A nanobody designed against a DUF6894 domain-containing protein

The target was a DUF6894 domain-containing protein with the sequence: MKRYFFDLRDGDELTPDDEGLELSTMEAVQEEAARSLADMARDASRRPHNGAGHRMAIEVRDDTGPVLQAKFTFQIDRLKH

The starting nanobody, numbered sequentially rather than by an antibody scheme, was: QVQLVESGGGVVQTGDSLMLSCTVSGHSFYKLNVGWFRQTPRKQREFVAAIKGFLDKSIYGNSVKGRFTVSRDNAKNMVYLRMNSLKPEDTAVYFCAVASYSVRLENLEEKADYWGQGTQVTVSS

The two are predicted to dock like this:
Amino acid sequence: MKRYFFDLRDGDELTPDDEGLELSTMEAVQEEAARSLADMARDASRRPHNGAGHRMAIEVRDDTGPVLQAKFTFQIDRLKH
Amino acid sequence: QVQLVESGGGVVQTGDSLMLSCTVSGHSFYKLNVGWFRQTPRKQREFVAAIKGFLDKSIYGNSVKGRFTVSRDNAKNMVYLRMNSLKPEDTAVYFCAVASYSVRLENLEEKADYWGQGTQVTVSS
């Protein structure tokens, strides 16, 4: 069991996780990050978009530093004038 | 601006189960930690349970541990409190409250940004 912190990245805004979650395997860490990113993506799809890419991530760290990131970018390009 | 609406309260018998719901308006619900609190006429508001925005993390007050379960459905913007093995001591007005994901669950009462109006739960002998 080790404590991992799951920070929320929304463009340039970072919302730190001061609490963390104890998990025993890296597979569990990856699954939690991916599930959390899916919730973020669903919420992002309901907000207005300006056409530029929008980067979102779950940035995971432990007591020694960064461990992994789960990322996605959502972008809509208009192709007609 | 966030609005919280509790529902599911009522009158039940000792030993019964009941499920409360908290509906949270707006977007970015996944960025909110949610807590349940209860208050009796004798006045001290008591912590019941809290759940983190998207991690599999919840905490419980000692008086309800093992009997109550908090859960959430981020697609529906809802948090639930399932109350089993109810006792007369559980009689109270139950409130939900929200704070930023960055707020530790143990600090949620002091740091809550928005509170619901409450729903009455009454447990008869």

All structures and binding outcomes here were predicted by computer, and none was measured experimentally.

The first variant, p.Tyr30Ile + p.Tyr101Arg, was strongly disfavored by the calculation relative to the starting design, the initial baseline. In CDR1, Ile30 still lay against target Met40 and Asp43 but no longer reached Leu8. In CDR3, Arg101 kept the hydrogen bond to the backbone of target Phe6 but lost the tyrosine's packing on Leu8, Thr15 and Asp17. Removing both rings probably left the surface around target Leu8 poorly covered.

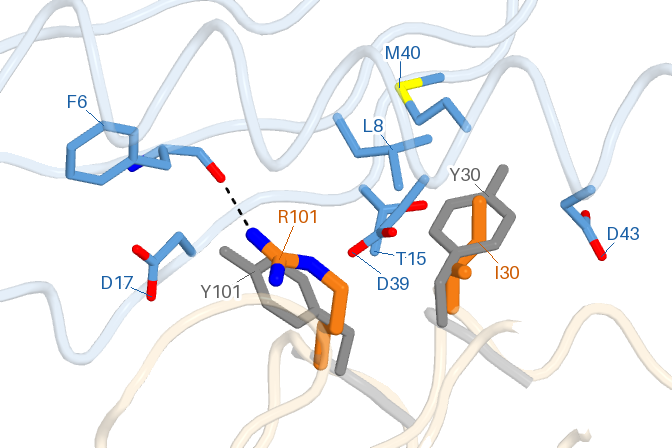
Mutations p.Tyr30Ile + p.Tyr101Arg near target Phe6, Leu8, Met40 and Asp43, with old side chains gray, new ones orange and target residues blue. The close-ups each come from a single predicted structure, whose polar contacts are dashed; a bond that most other predictions lack is treated as absent in the text.

With p.Leu55Asn + p.Arg104Asn, predicted binding was reduced. Asn55 in CDR2 gave up the leucine's contact with target Phe6, though its backbone bonded to Glu32. Asn104 in CDR3 lost the arginine's hydrogen bond to the backbone of target Asp18. A polar amide may be a poor partner for a phenyl ring, and a short side chain may reach too little of the acidic loop.

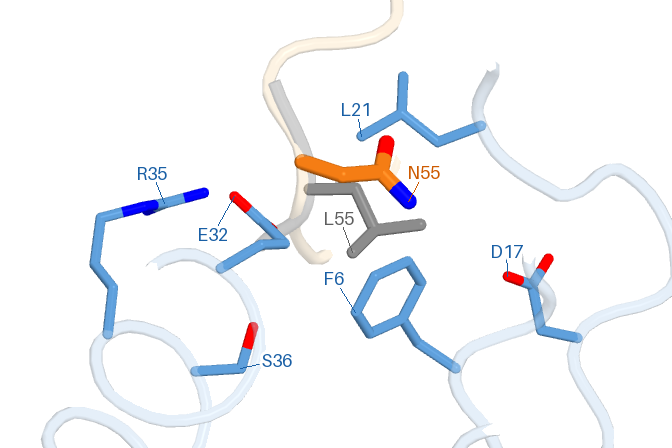
Mutation p.Leu55Asn near target Phe6, Leu21 and Glu32.

The variant p.Tyr30Phe + p.Asp56Thr was favored by the calculation and became the baseline. Phe30 retained target Leu8, Met40 and Asp43 and added Asp39 and Met56, as might suit a ring without a hydroxyl among methionines. Thr56 in CDR2 kept the backbone hydrogen bond to target Glu32 and added another through its side chain, while removing a negative charge beside that glutamate. Either mutation could have supplied the gain.

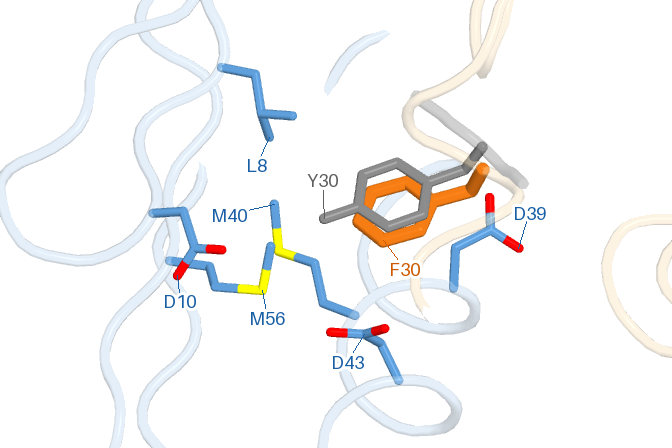
Mutation p.Tyr30Phe near target Leu8, Asp39, Met40, Asp43 and Met56.

Predicted binding fell sharply with p.Ser100Glu + p.Tyr101His. His101 preserved the tyrosine's contacts with target Phe6, Thr15 and Asp17, and Glu100 found no stable partner where serine had grazed Thr15. These local changes explained little. The added negative charge may have suited this acidic surface poorly, and binder Lys52 also lost its salt bridge to target Asp17.

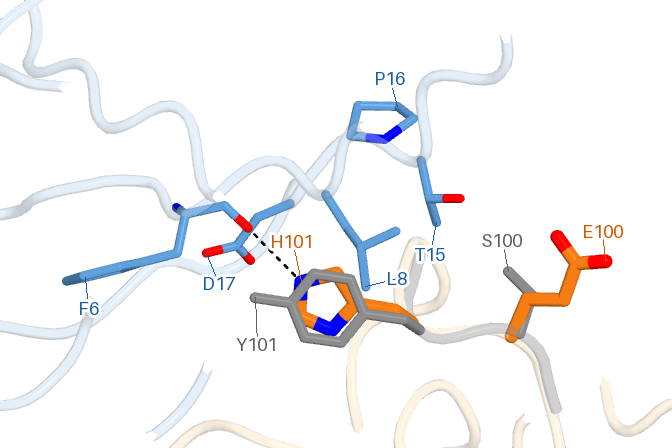
Mutations p.Ser100Glu + p.Tyr101His near target Phe6, Thr15 and Asp17.

The combination p.Ser28Thr + p.Leu55Thr + p.Val103Ile + p.Arg104Ser was strongly disfavored by the calculation. Thr28 in CDR1 lost the serine's hydrogen bonds to target Asp43, and Thr55 no longer reached target Phe6. In CDR3, Ile103 made no lasting contact and Ser104 gave up the bond to target Asp18. With losses in every binding loop, no single mutation could be blamed.

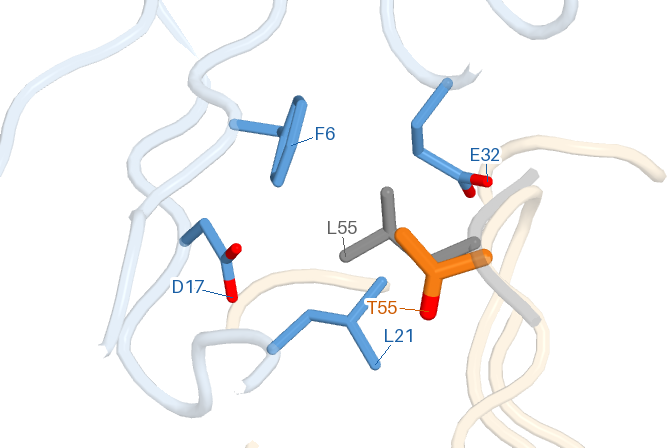
Mutation p.Leu55Thr near target Phe6, Leu21 and Glu32.

For p.Phe30Tyr + p.Ser102Gly + p.Val103Gly + p.Leu105Lys, predicted binding was greatly reduced, and the complex could not be modelled reliably. In the baseline, Phe30 had covered target Leu8 and Met40, while Leu105 had rested on target Glu19. Adjacent glycines might have made CDR3 too flexible, but no dependable contacts were available to support that idea.

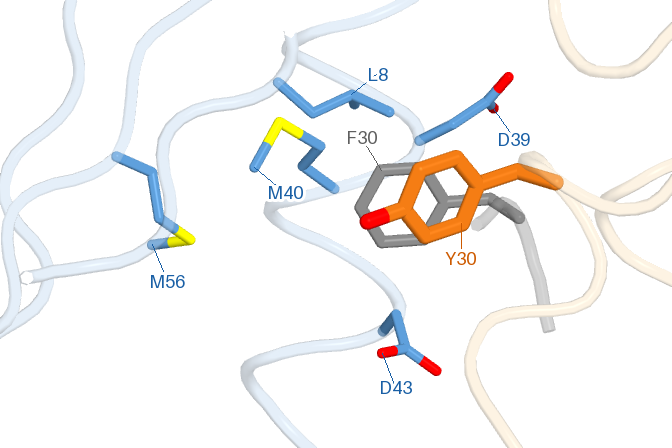
Mutation p.Phe30Tyr with target Leu8, Met40, Asp43 and Met56.

The calculation strongly disfavored p.Ser28Gly + p.Lys31Leu + p.Leu55Thr + p.Leu105Ile. Gly28 kept only its backbone bond to target Asp43. Leu31 in CDR1 still touched target Leu8 but could not replace the lysine's salt bridge to Asp10. Thr55 traded target Phe6 and Glu32 for Leu21, and Ile105 lost the backbone bond to target Glu19. Binder Thr56 also let go of target Glu32, so polar anchors had disappeared across the interface.

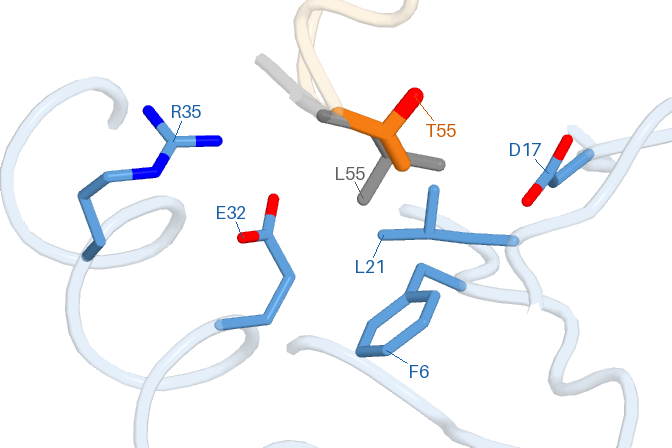
Mutation p.Leu55Thr with target Phe6, Leu21, Glu32 and Arg35.

The pair p.Phe30Lys + p.Leu55Ile reduced predicted binding. Lys30 formed a salt bridge with target Asp43 but abandoned the ring's packing, including that on Leu8, Met40 and Met56, and binder Ser28 lost its bonds to the same aspartate. Ile55 kept the leucine's contacts with target Phe6 and Glu32. An ion pair at position 30 seemed a poor exchange for hydrophobic coverage, although the isoleucine may also have contributed.

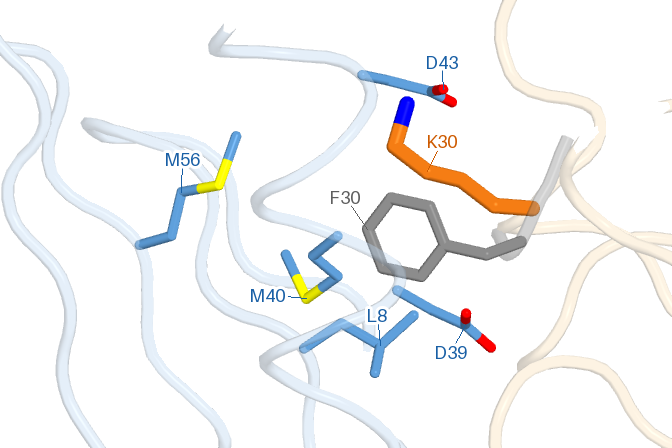
Mutation p.Phe30Lys near target Leu8, Met40, Asp43 and Met56.

A large drop in predicted binding followed p.Phe30Trp + p.Phe54Asn + p.Tyr101Asp + p.Arg104Lys. Trp30 kept most of the old packing and hydrogen-bonded to target Asp43. Asn54 in CDR2 made backbone bonds to target Arg35 and Ser36 but left Leu8 and Ile58. Asp101 lost the bond to target Phe6, and Lys104 only brushed target Asp18 and Glu19. The new hydrogen bonds apparently could not offset the missing rings at positions 54 and 101.

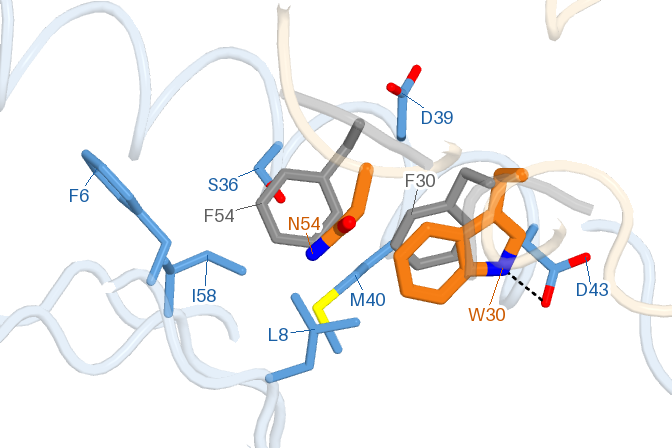
Mutations p.Phe30Trp + p.Phe54Asn near target Leu8, Ser36, Asp43 and Ile58.

The variant p.His27Lys + p.Phe54Val + p.Lys57Val + p.Leu105Gln was disfavored by the calculation. Lys27 in CDR1 lost the histidine's faint contacts, and Val54 touched target Ser36 but not Leu8 or Ile58, perhaps because valine was too short. Val57 in CDR2 removed a like-charge approach to target Arg3 and packed on Leu21, a possible benefit masked by the other changes. Gln105 held target Glu19 as leucine had.

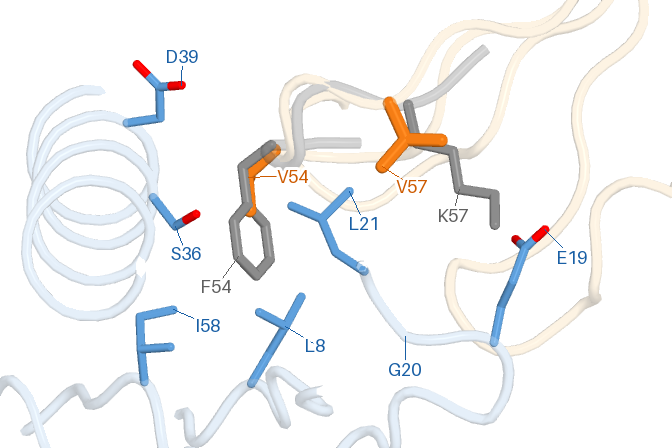
Mutations p.Phe54Val + p.Lys57Val near target Leu8, Leu21, Ser36 and Ile58.

Predicted binding was improved by p.Lys57Leu + p.Ser102Gly + p.Arg104Lys + p.Glu106Ala, and all four were carried forward. Leu57 replaced the positive charge near target Arg3 with packing on Glu19 and Leu21. Gly102 formed a backbone-to-backbone hydrogen bond with target Asp18, which serine had only grazed. Lys104 lost the arginine's hydrogen bond but lay along target Asp18 and Glu19. Neither residue at position 106 made steady contact, though losing an acid may have helped near this acidic loop. The individual contributions were not separated.

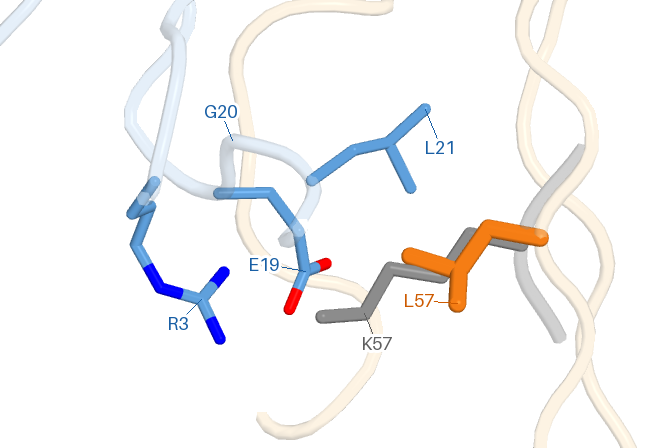
Mutation p.Lys57Leu near target Arg3, Glu19 and Leu21.

Against this new baseline, p.Leu55Ile + p.Gly102Val was strongly disfavored by the calculation. Ile55 kept target Phe6 and Glu32 but lost Leu21. Val102 packed on target Pro16 at the expense of the backbone bond to Asp18. Both new residues branch next to the backbone, which may have hindered their fit.

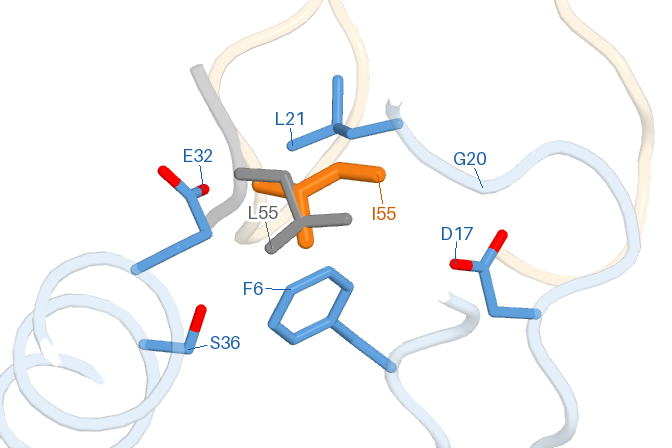
Mutation p.Leu55Ile near target Phe6, Leu21 and Glu32.

With p.Ser28Asp + p.Lys31Val, predicted binding was much reduced. Asp28 lost the serine's bonds to target Asp43, and Val31 lost both the salt bridge to target Asp10 and the packing on Leu8. Binder Phe30 also slipped off target Asp39, Met40 and Met56. Making CDR1 more negative beside these aspartates probably unsettled the loop.

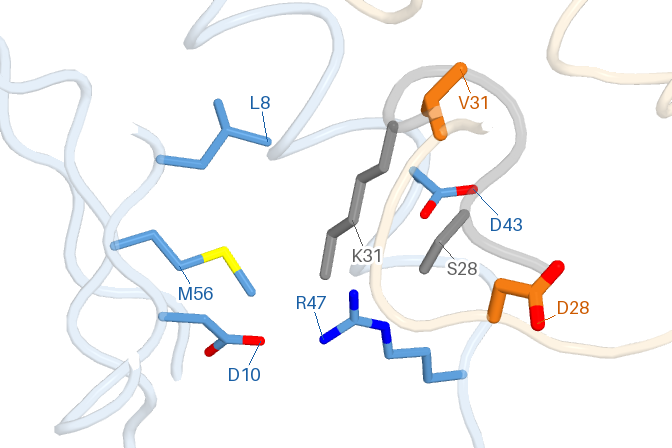
Mutations p.Ser28Asp + p.Lys31Val near target Leu8, Asp10, Asp43 and Arg47.

The calculation favored p.Phe54Leu + p.Gly102Gln, which became the baseline. Leu54 kept target Leu8 and Ser36 and exchanged Ile58 for Asp39 and Met40 on the helix. Gln102 preserved the backbone pairing with target Asp18, added a side-chain hydrogen bond to it, and packed on Pro16, suggesting that a long polar residue suited this loop. Binder Lys31 also gained a salt bridge to target Glu13. The two mutations shared the credit.

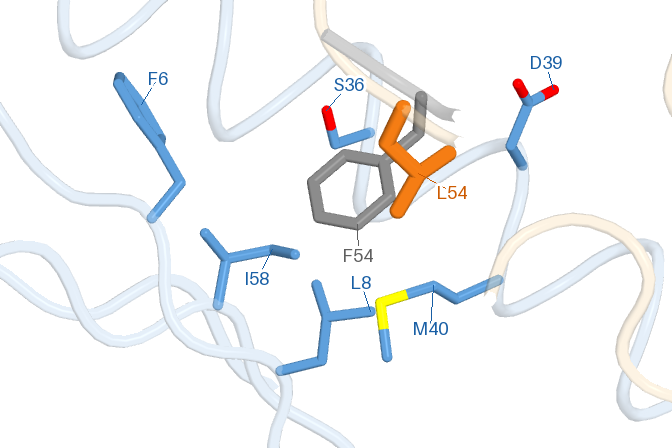
Mutation p.Phe54Leu near target Leu8, Ser36, Asp39, Met40 and Ile58.

Restoring starting residues with p.Leu54Phe + p.Thr56Asp + p.Gln102Ser + p.Lys104Arg greatly reduced predicted binding. Phe54 matched the leucine's contacts and added a backbone bond to target Ser36, and Arg104 regained its bond to target Asp18. However, Asp56 lost the side-chain bond to target Glu32, and Ser102 lost the glutamine's bonds to target Asp18. The contacts thus pointed toward positions 56 and 102, without isolating either.

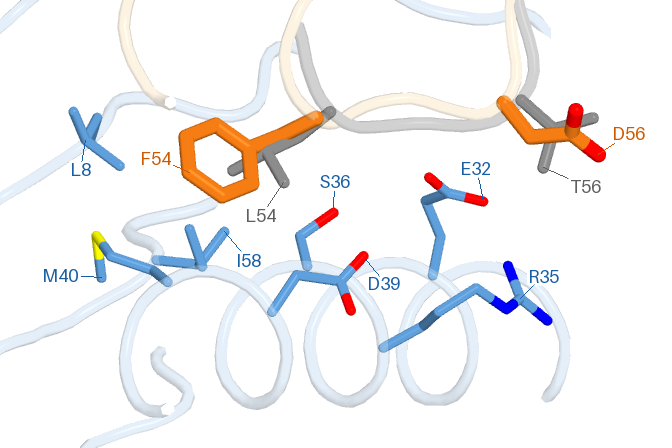
Mutations p.Leu54Phe + p.Thr56Asp near target Leu8, Glu32, Ser36 and Met40.

The variant p.Phe30Asn + p.Leu105Phe was disfavored by the calculation. Asn30 hydrogen-bonded to target Asp39 but left Leu8 and Met40, and binder Ser28 lost its bonds to target Asp43 and Arg47. Phe105 contacted target Glu19 just as leucine had, so the lost hydrophobic packing in CDR1 was the likelier cause.

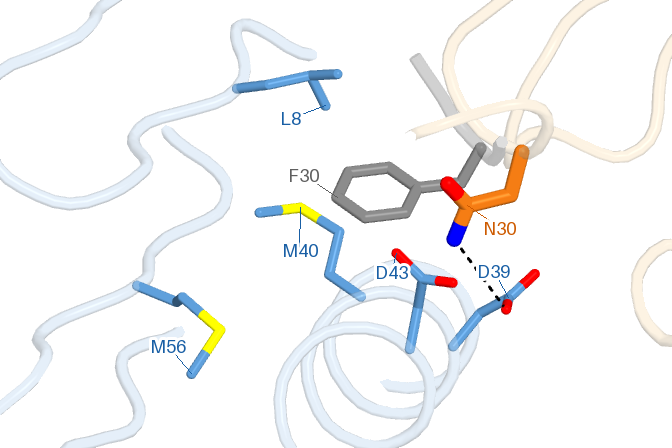
Mutation p.Phe30Asn near target Leu8, Asp39, Met40 and Asp43.

Predicted binding was reduced by p.Ser28Asp + p.Leu55Tyr. Asp28 formed a salt bridge with target Arg47 but sat close to the like charges of Asp10 and Asp43. Tyr55 kept target Phe6 and Leu21 and added hydrogen bonds to Asp17 and the Gly20 backbone. Meanwhile, binder Thr56 lost its side-chain bond to target Glu32, and binder Leu57 left target Leu21. Repulsion or crowding may have outweighed the new contacts.

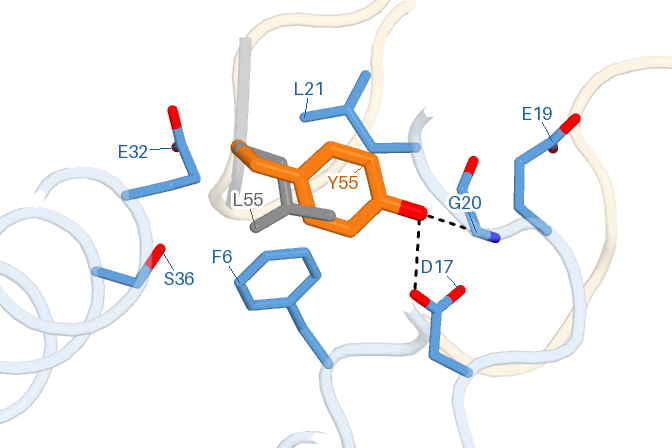
Mutation p.Leu55Tyr near target Phe6, Asp17, Gly20, Leu21 and Glu32.

The combination p.Phe30Lys + p.Leu54Ile + p.Leu55Tyr + p.Gln102Ile was strongly disfavored by the calculation and yielded no trustworthy binding arrangement. It replaced residues that had packed on target Leu8, Met40 and Phe6, along with the glutamine bonded to target Asp18. The cause could not be traced to particular contacts.

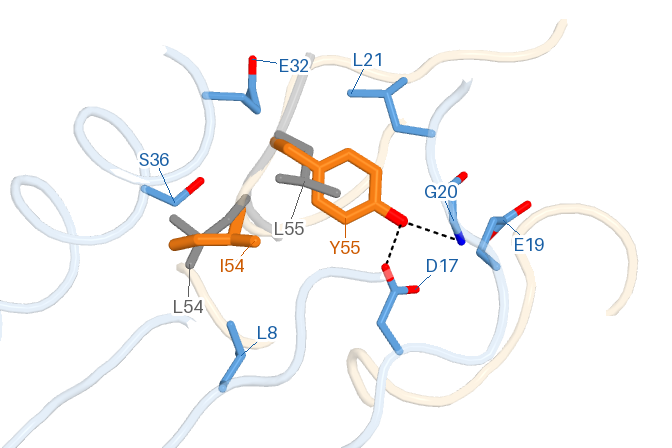
Mutations p.Leu54Ile + p.Leu55Tyr with target Leu8, Leu21, Glu32 and Ser36.

For p.Ser28Tyr + p.Phe30Arg, predicted binding dropped steeply, and the nanobody's placement was uncertain. Ser28 had bonded to target Asp43 and Arg47, and Phe30 had covered target Leu8 and Met40. A bulky ring and a charged side chain may have fitted these sites poorly, though no reliable structure showed it.

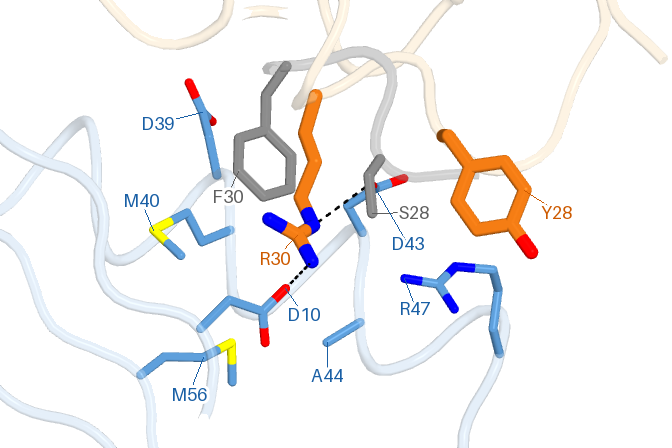
Mutations p.Ser28Tyr + p.Phe30Arg with target Met40, Asp43 and Arg47.

The best design carried p.Tyr30Phe + p.Phe54Leu + p.Asp56Thr + p.Lys57Leu + p.Ser102Gln + p.Arg104Lys + p.Glu106Ala. Its predicted binding was greatly improved over the start, and its interface was modelled with confidence.

Its sequence was: QVQLVESGGGVVQTGDSLMLSCTVSGHSFFKLNVGWFRQTPRKQREFVAAIKGLLTLSIYGNSVKGRFTVSRDNAKNMVYLRMNSLKPEDTAVYFCAVASYQVKLANLEEKADYWGQGTQVTVSS

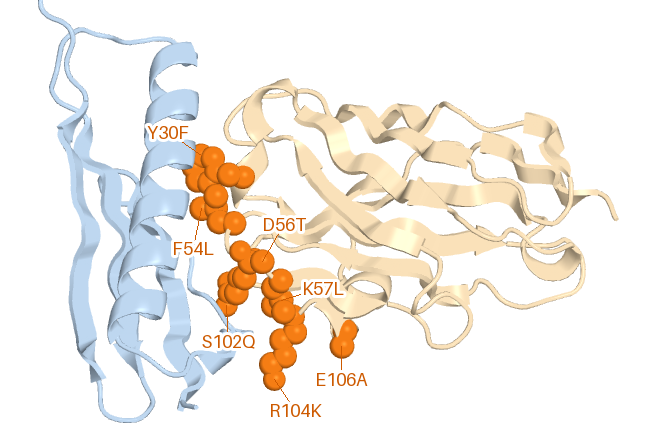
The whole final complex, with the target pale blue, the binder pale orange and side chains that differ from the start as orange spheres.

On this target, the predictions favored hydrophobic coverage surrounded by polar anchors, although mutations were always tested in combination. Binder Phe30, Leu54 and Tyr101 covered target Leu8, with the first two extending to Met40 and the tyrosine bonding to the Phe6 backbone. Binder Leu55 lay on target Phe6 and Leu21, and Leu57 added nonpolar contact with Leu21.

Around this center, the favored design placed a small hydroxyl residue, Ser28, at target Asp43 and Arg47, and a neutral hydrogen-bond donor, Thr56, at target Glu32. Binder Lys31 paired with target Asp10 and Glu13, and binder Lys52 with target Asp17. In CDR3, Gln102, Lys104 and the backbone of Leu105 held target Asp18 and Glu19. Framework residues Asn74, Ala75 and Asn77, never varied, also met the target helix at Asp39, Arg42 and Arg46.

The predictions argued against charged or small polar residues at binder position 30, short side chains at 54, and replacing Ser28, Lys31, Leu55 or Tyr101. They also argued against adding acids near the target's carboxylates and against giving up the backbone pairing at position 102. New hydrogen bonds or salt bridges generally did not rescue variants that had lost hydrophobic packing.